Client: What is the target?

Consultant: It is a DUF4468 domain-containing protein from an unclassified Emticicia, possibly just one domain of it.

Client: The target sequence is MKKVLYLLLLSVFSSLTISAQDSSIPETSLFKVENDAVIWQKIYDLNVSAKEYLTFIKLKNCLEGIDTVQTTIIGKLKGFKPNTYGAARMSSPIYLFTAMIFADARIEIKENKYRVTLSNIKATDGLGIVDFETLYFKMLSKKTARPSFFKIDEPILNKNFDSFFEYKKITSDF

My starting design, a 74-residue minibinder, is MTEEEAHEKGMKRFLALQARLKAQFDEMIAQLRAAGKSEAEIAAAKAEFYEFYYPERDELWGESYREYLESQKQ

Co-folded model of the target and the binder:
Amino acid sequence: MKKVLYLLLLSVFSSLTISAQDSSIPETSLFKVENDAVIWQKIYDLNVSAKEYLTFIKLKNCLEGIDTVQTTIIGKLKGFKPNTYGAARMSSPIYLFTAMIFADARIEIKENKYRVTLSNIKATDGLGIVDFETLYFKMLSKKTARPSFFKIDEPILNKNFDSFFEYKKITSDF
Amino acid sequence: MTEEEAHEKGMKRFLALQARLKAQFDEMIAQLRAAGKSEAEIAAAKAEFYEFYYPERDELWGESYREYLESQKQ
Repeated sequence: MKKVLYLLLLSVFSSLTISAQDSSIPETSLFKVENDAVIWQKIYDLNVSAKEYLTFIKLKNCLEGIDTVQTTIIGKLKGFKPNTYGAARMSSPIYLFTAMIFADARIEIKENKYRVTLSNIKATDGLGIVDFETLYFKMLSKKTARPSFFKIDEPILNKNFDSFFEYKKITSDF
Repeated sequence: MTEEEAHEKGMKRFLALQARLKAQFDEMIAQLRAAGKSEAEIAAAKAEFYEFYYPERDELWGESYREYLESQKQ
């Protein structure tokens, strides 16, 4: 009895220690690592029907190949060049000024909120298309995020993604 | 030198490097295909080329940034 409890405590303690050593991603970051792949995920409040959101996203015209299953919208985010929002030109990563970014998009709608998930995020690099992980991770590690990513890259990228997916009422166009 | 002028100069250098390396990259792929290499072999060669490309890219942009900083000293 005592030996089993002691081994369990050691196991839990070791797990906590390992997690603390490996945790470099801010809890506020919208970029997450799942199965060695980087995704972007954000939850939005929704004060209109799922039908109104679907109309909005179709008119936004930022997704290709839209398919709807129940209240889930699936599509491909059209390639775009980031708006840099006045980022410091010489100290920001070059890809923010030169790349086109692509992603798969999944939008899950519930009663008063929706969740946008971007996965298989890719970017152009002049030679071809590369996985976003090459921009997110330190070049040699592939397991440790670049610390500057959260200070420089993420605020810019979050604004770009919000510009596509954040619901805006359409009634003023006429 | 203004930041805008430095950025424009650095961007011209970056695009020139990218165009030169793109030509080399495409020629490498064409030669491998003409030699009958498999898609797996071509993918491995591409990966090796990126190990060359990324350090060249980062060094060139870093040089442009350092030139800008040096130009700001009075």

Where is the site?

Consultant: It covers the target's A88 to T98, a mostly helical stretch, along with the D125 to G128 loop, V130 on a strand, and the helical T134 and L135. The binder faces it with two helices. Every structure and outcome here is computed, not measured. Each round is compared with the parent, the best design so far.

Client: Before I put F49A on the order sheet, tell me: does it hurt binding?

Consultant: Yes, predicted binding suffers. F49, on the binder's second helix, rests against the target's L127. With alanine, the binder has no reliable placement, which suggests that a methyl group is too small to cover that leucine.

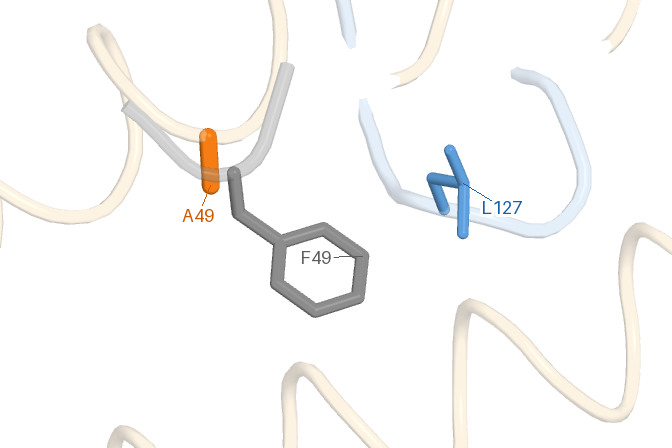
F49A beside the target's L127, with the old side chain gray, the new one orange and target residues blue. Throughout, dashed lines are the polar contacts of just the one model drawn; the text counts only contacts that most of the models share.

Client: How would binding shift if the binder took on M11A?

Consultant: It is predicted to weaken. M11, on the first helix, lies against the target's I94 and T98, and without it the binding mode becomes uncertain. Alanine probably leaves a gap where the long, flexible methionine fits.

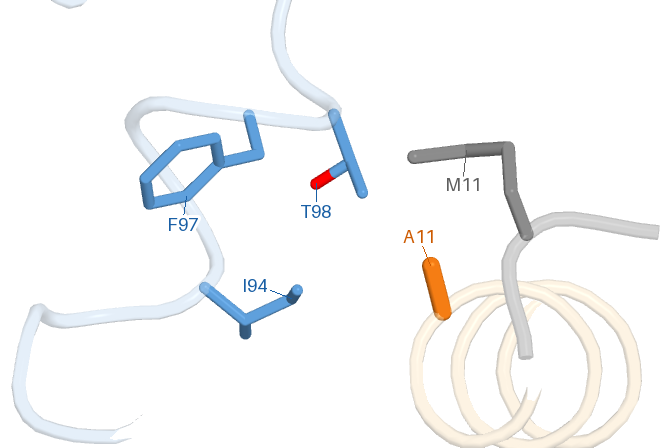
M11A with the target's I94, F97 and T98.

Client: What verdict would you give F49K?

Consultant: Unfavourable; predicted binding goes down, again without a trustworthy pose. Lysine has length, but it is slender and charged. Together with alanine, it suggests that the target's L127 needs a broad nonpolar partner here.

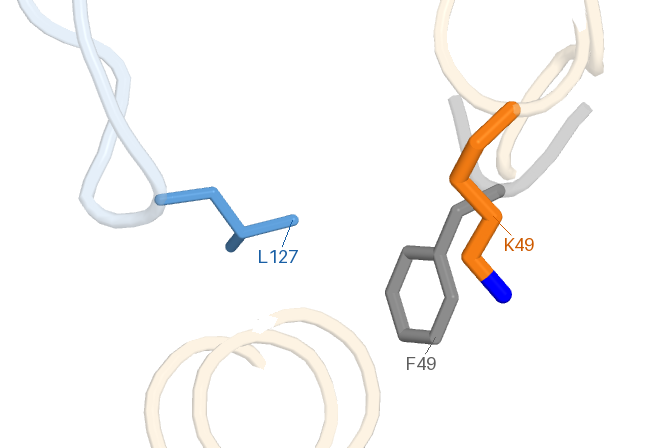
F49K laid onto the parent's pose, beside the target's L127.

Client: Before I order E4D with L21F, do they hurt binding?

Consultant: No, they are predicted to help a great deal. Both sit on the first helix. D4 keeps E4's salt bridge to the target's R89 on a shorter side chain, and F21 grazes L127, where L21 has no steady contact. The binder's H7 gains a hydrogen bond to the R89 backbone, while its Q18 and Y53 lose theirs to the D125 backbone. These changes hardly explain so large a gain, and neither mutation can take the credit alone. The pair becomes the parent.

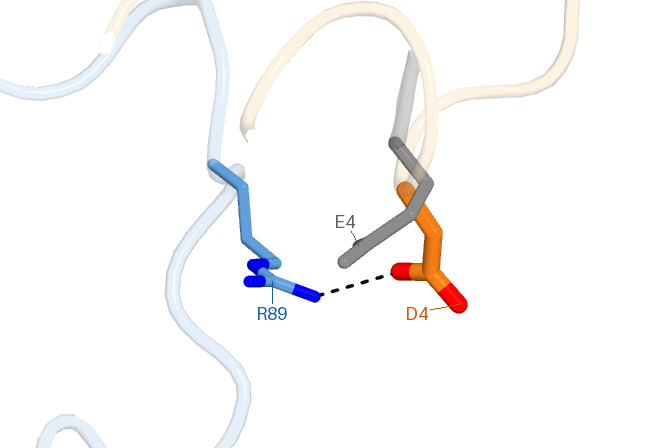
E4D beside the target's R89.

Client: How would binding shift with Y50Q and Y54V together?

Consultant: It is expected to weaken. Both second-helix tyrosines hydrogen-bond to the target's D125, with Y50 also touching L127 and V130, and Y54 touching T134 and L135. Q50 instead meets G128 and I129, and V54 reaches only V130. The binder's Q18 and Y53 gain bonds to D125, but apparently cannot make up for the lost tyrosines. The parent stays.

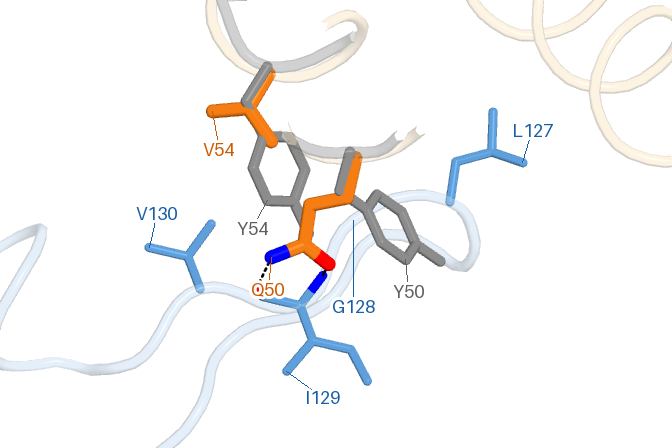
Y50Q and Y54V with the target's L127, G128, I129 and V130, the old binder laid onto the new pose.

Client: What is your verdict on F14Y?

Consultant: Unfavourable; computed binding falls. F14, on the first helix, contacts the target's I94 and T98, whereas tyrosine keeps only I94. The binder's E3 and H7 also lose contacts around R89 and F97. The added hydroxyl may fit this largely nonpolar patch poorly and nudge the helix.

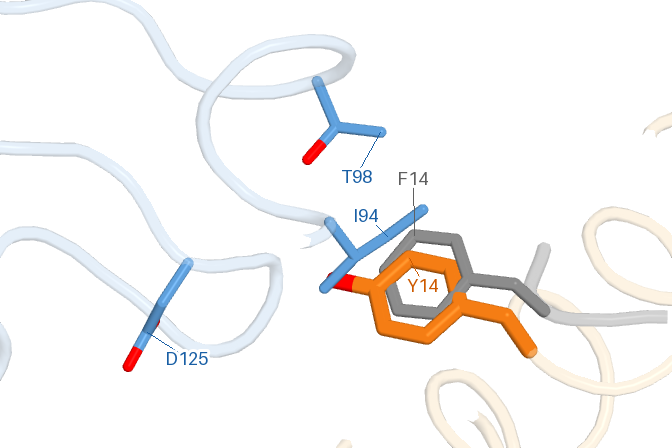
F14Y with the target's I94, T98 and D125.

Client: Before A6I goes on the order sheet, does it hurt?

Consultant: Yes, predicted binding suffers badly. A6, early in the first helix, sits against the target's M90. Isoleucine leaves no dependable pose, probably because its branched side chain needs more room than there is.

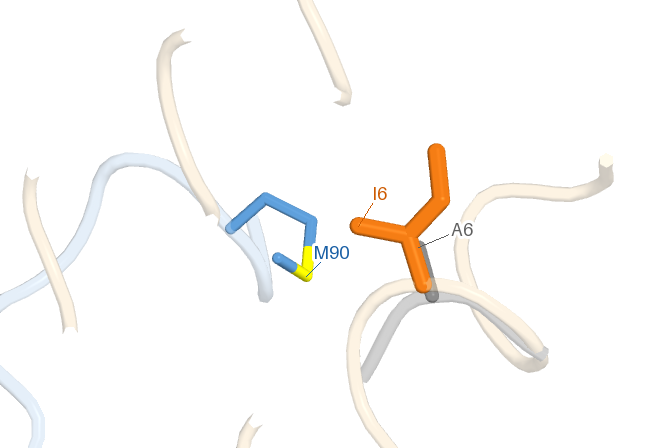
A6I laid onto the parent's pose, beside the target's M90.

Client: How would binding shift if the binder took on E3R?

Consultant: It is predicted to weaken sharply. The binder's E3 lies against the target's R89 and hydrogen-bonds to its backbone. With arginine, the complex has no clear arrangement. A positive charge beside R89 plausibly repels it, and arginine cannot accept a hydrogen bond as glutamate does.

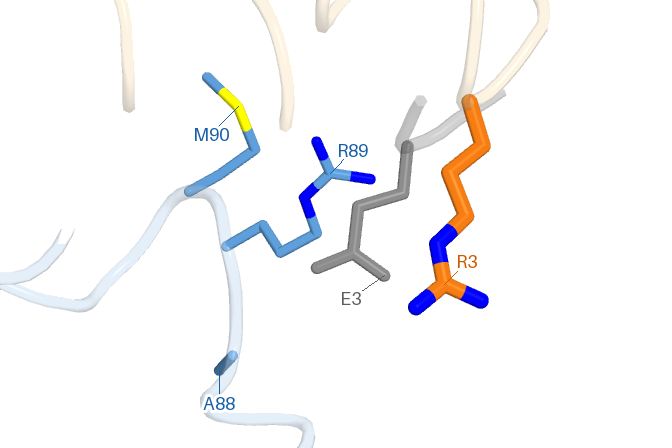
E3R laid onto the parent's pose, with the target's A88, R89 and M90.

Client: What verdict would you give R57Y?

Consultant: Neutral; predicted binding is about flat. Either side chain at this second-helix position touches the target's I94, so nonpolar surface seems to matter more than charge. The binder's Q18 and Y53 regain their bonds to the D125 backbone without evident benefit. The parent keeps R57.

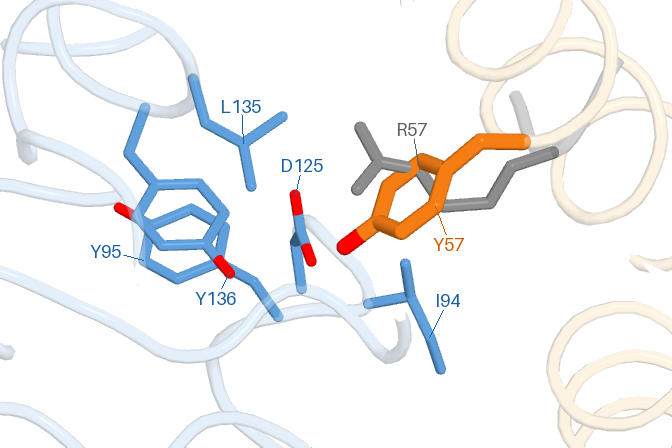
R57Y with the target's I94, Y95, D125, L135 and Y136.

Client: Before I order K22L, does it hurt binding?

Consultant: Yes, heavily, according to the prediction. In the parent, K22 on the first helix lies along the target's L127 and hydrogen-bonds to its backbone. With leucine, the binder's placement is unresolved. Leucine offers nonpolar contact but no side-chain donor, so the missing bond is a likely cause.

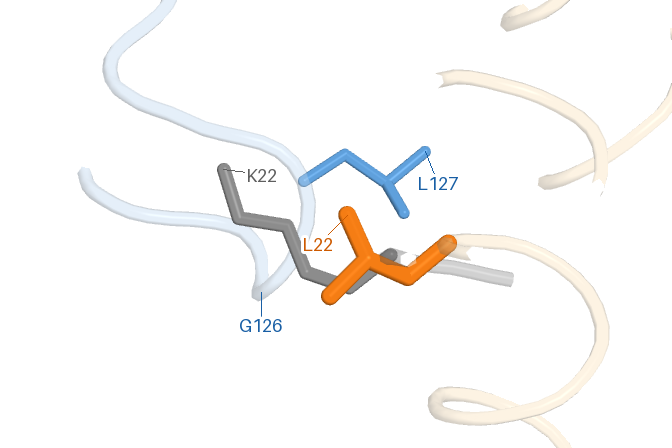
K22L with the target's G126 and L127.

Client: How would binding shift with D4Y?

Consultant: It is expected to weaken. The salt bridge to the target's R89 disappears, tyrosine finds no lasting contact, and the binder's H7 loses its bond to the R89 backbone. Since both glutamate and aspartate form that bridge, an acid appears to suit this position.

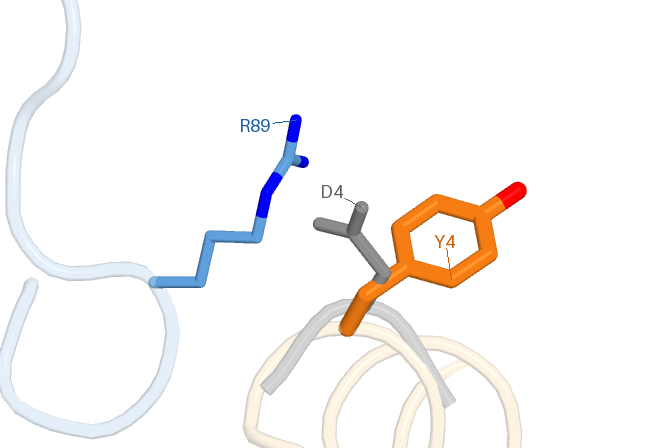
D4Y beside the target's R89.

Client: What is your verdict on Y65M?

Consultant: Neutral; computed binding hardly moves. Like tyrosine, methionine touches the target's M90 and S91 from the second helix, so the ring seems dispensable. The binder's E3 and H7 each lose some contact with R89 at no clear cost. Y65 stays.

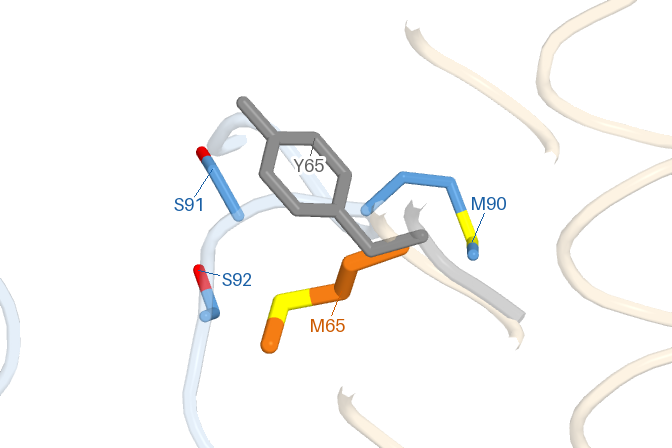
Y65M with the target's M90, S91 and S92.

Client: Before I put A6L on the order sheet, does it hurt?

Consultant: Yes, the predicted loss is large. Although bigger than alanine, leucine only brushes the target's M90. The binder's E3 and H7 lose their bonds to the R89 backbone, though Y53 regains its bond to the D125 backbone. As with isoleucine, extra bulk probably pushes this end of the helix away.

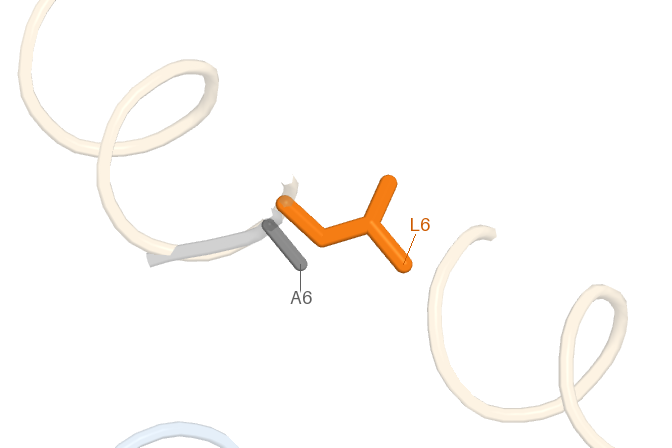
A6L, with the old binder laid onto the new pose and no target residue near enough to draw.

Client: How would binding shift if the binder took on Y53F and D58F?

Consultant: It is predicted to weaken greatly. On the second helix, Y53 touches the target's L127, while D58 has no regular partner. Removing a hydroxyl and swapping an acid for a ring leaves no credible pose. The contacts don't explain why, and either mutation could be responsible.

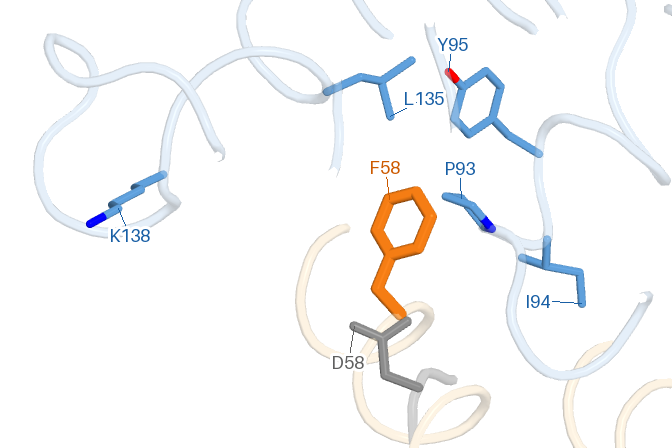
D58F with the target's P93, I94, Y95, L135 and K138.

Client: What verdict would you give H7F?

Consultant: Favourable; predicted binding goes up. Phenylalanine keeps this first-helix position against the target's R89, M90 and F97, while giving up histidine's bond to the R89 backbone. The binder's E3 also loses some contact with R89, and Y54 leaves L135. A nonpolar ring probably suits the methionine and phenylalanine well enough to outweigh those losses. H7F joins the parent.

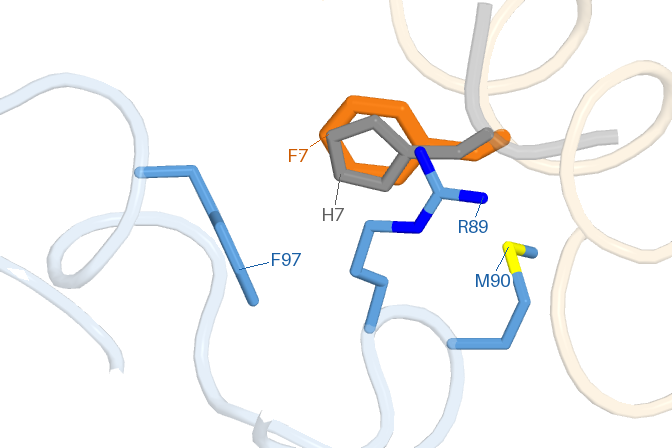
H7F with the target's R89, M90 and F97.

Client: Before I order Y50R, does it hurt binding?

Consultant: No, it is actually predicted to help. Tyrosine's hydrogen bond to the target's D125 becomes a salt bridge, and arginine still touches L127 and V130. It seems to pair with the acid while its long stem covers the nonpolar neighbours. Y50R is carried forward.

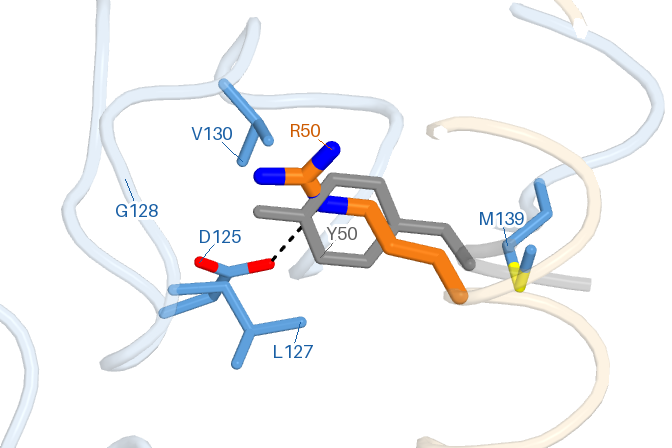
Y50R with the target's D125, L127, G128, V130 and M139.

Client: How would binding shift with A6G and R50Q?

Consultant: It is expected to weaken greatly. G6 scarcely reaches the target's M90, and Q50 trades the D125 salt bridge and the L127 and V130 contacts for G128. The binder's K22 loses its bond to L127, although E3 gains one to the M90 backbone and Y53 engages D125. Glycine may also loosen the helix, but the two effects cannot be separated.

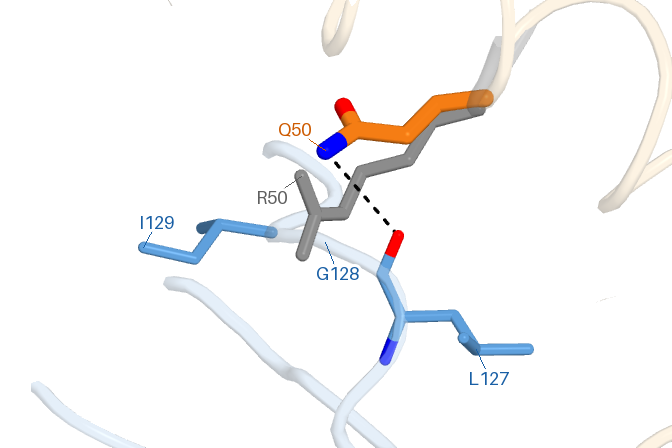
R50Q with the target's L127, G128 and I129, the old binder laid onto the new pose.

Client: Which design comes out best overall?

Consultant: The one carrying E4D, H7F, L21F and Y50R. It is predicted to bind far better than the start, with a confidently modelled interface.

Its sequence is MTEDEAFEKGMKRFLALQARFKAQFDEMIAQLRAAGKSEAEIAAAKAEFREFYYPERDELWGESYREYLESQKQ

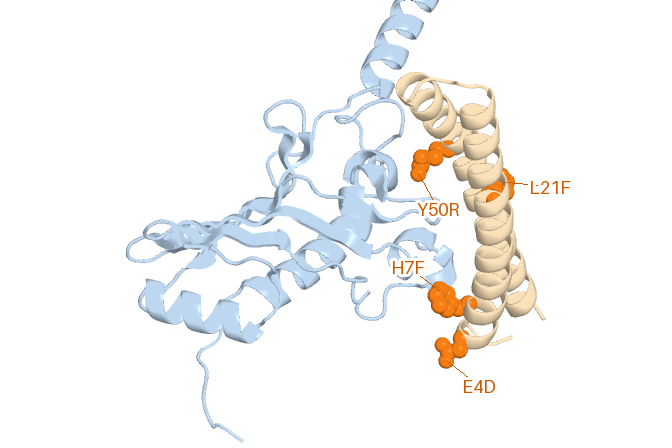
The final complex, with the target pale blue, the binder pale orange and side chains that differ from the start as orange spheres.

Client: So what does this target want from a binder?

Consultant: Around the target's R89 and M90, the predictions favour acids at binder positions 3 and 4, a small alanine at 6, and phenylalanine at 7, which also meets F97. Over I94 and T98, they favour the nonpolar M11 and F14.

At the target's D125 and L127, they favour K22 for its backbone hydrogen bond, F49 for nonpolar cover, and arginine at 50 for a salt bridge. The binder's F25, Y53 and Y54 also contact this loop, and W61 and Y68 meet M90, though none is varied alone. F21 comes with the gain in its round, but its own part is unclear. Positions 57 and 65 tolerate the substitutions tried.

The predictions argue against bulk at 6, a positive charge at 3, losing the acid at 4, a hydroxyl at 14, leucine at 22, shrinking 11 or 49, and a charge at 49. Glutamine at 50 also looks unpromising, although it only appears alongside other mutations.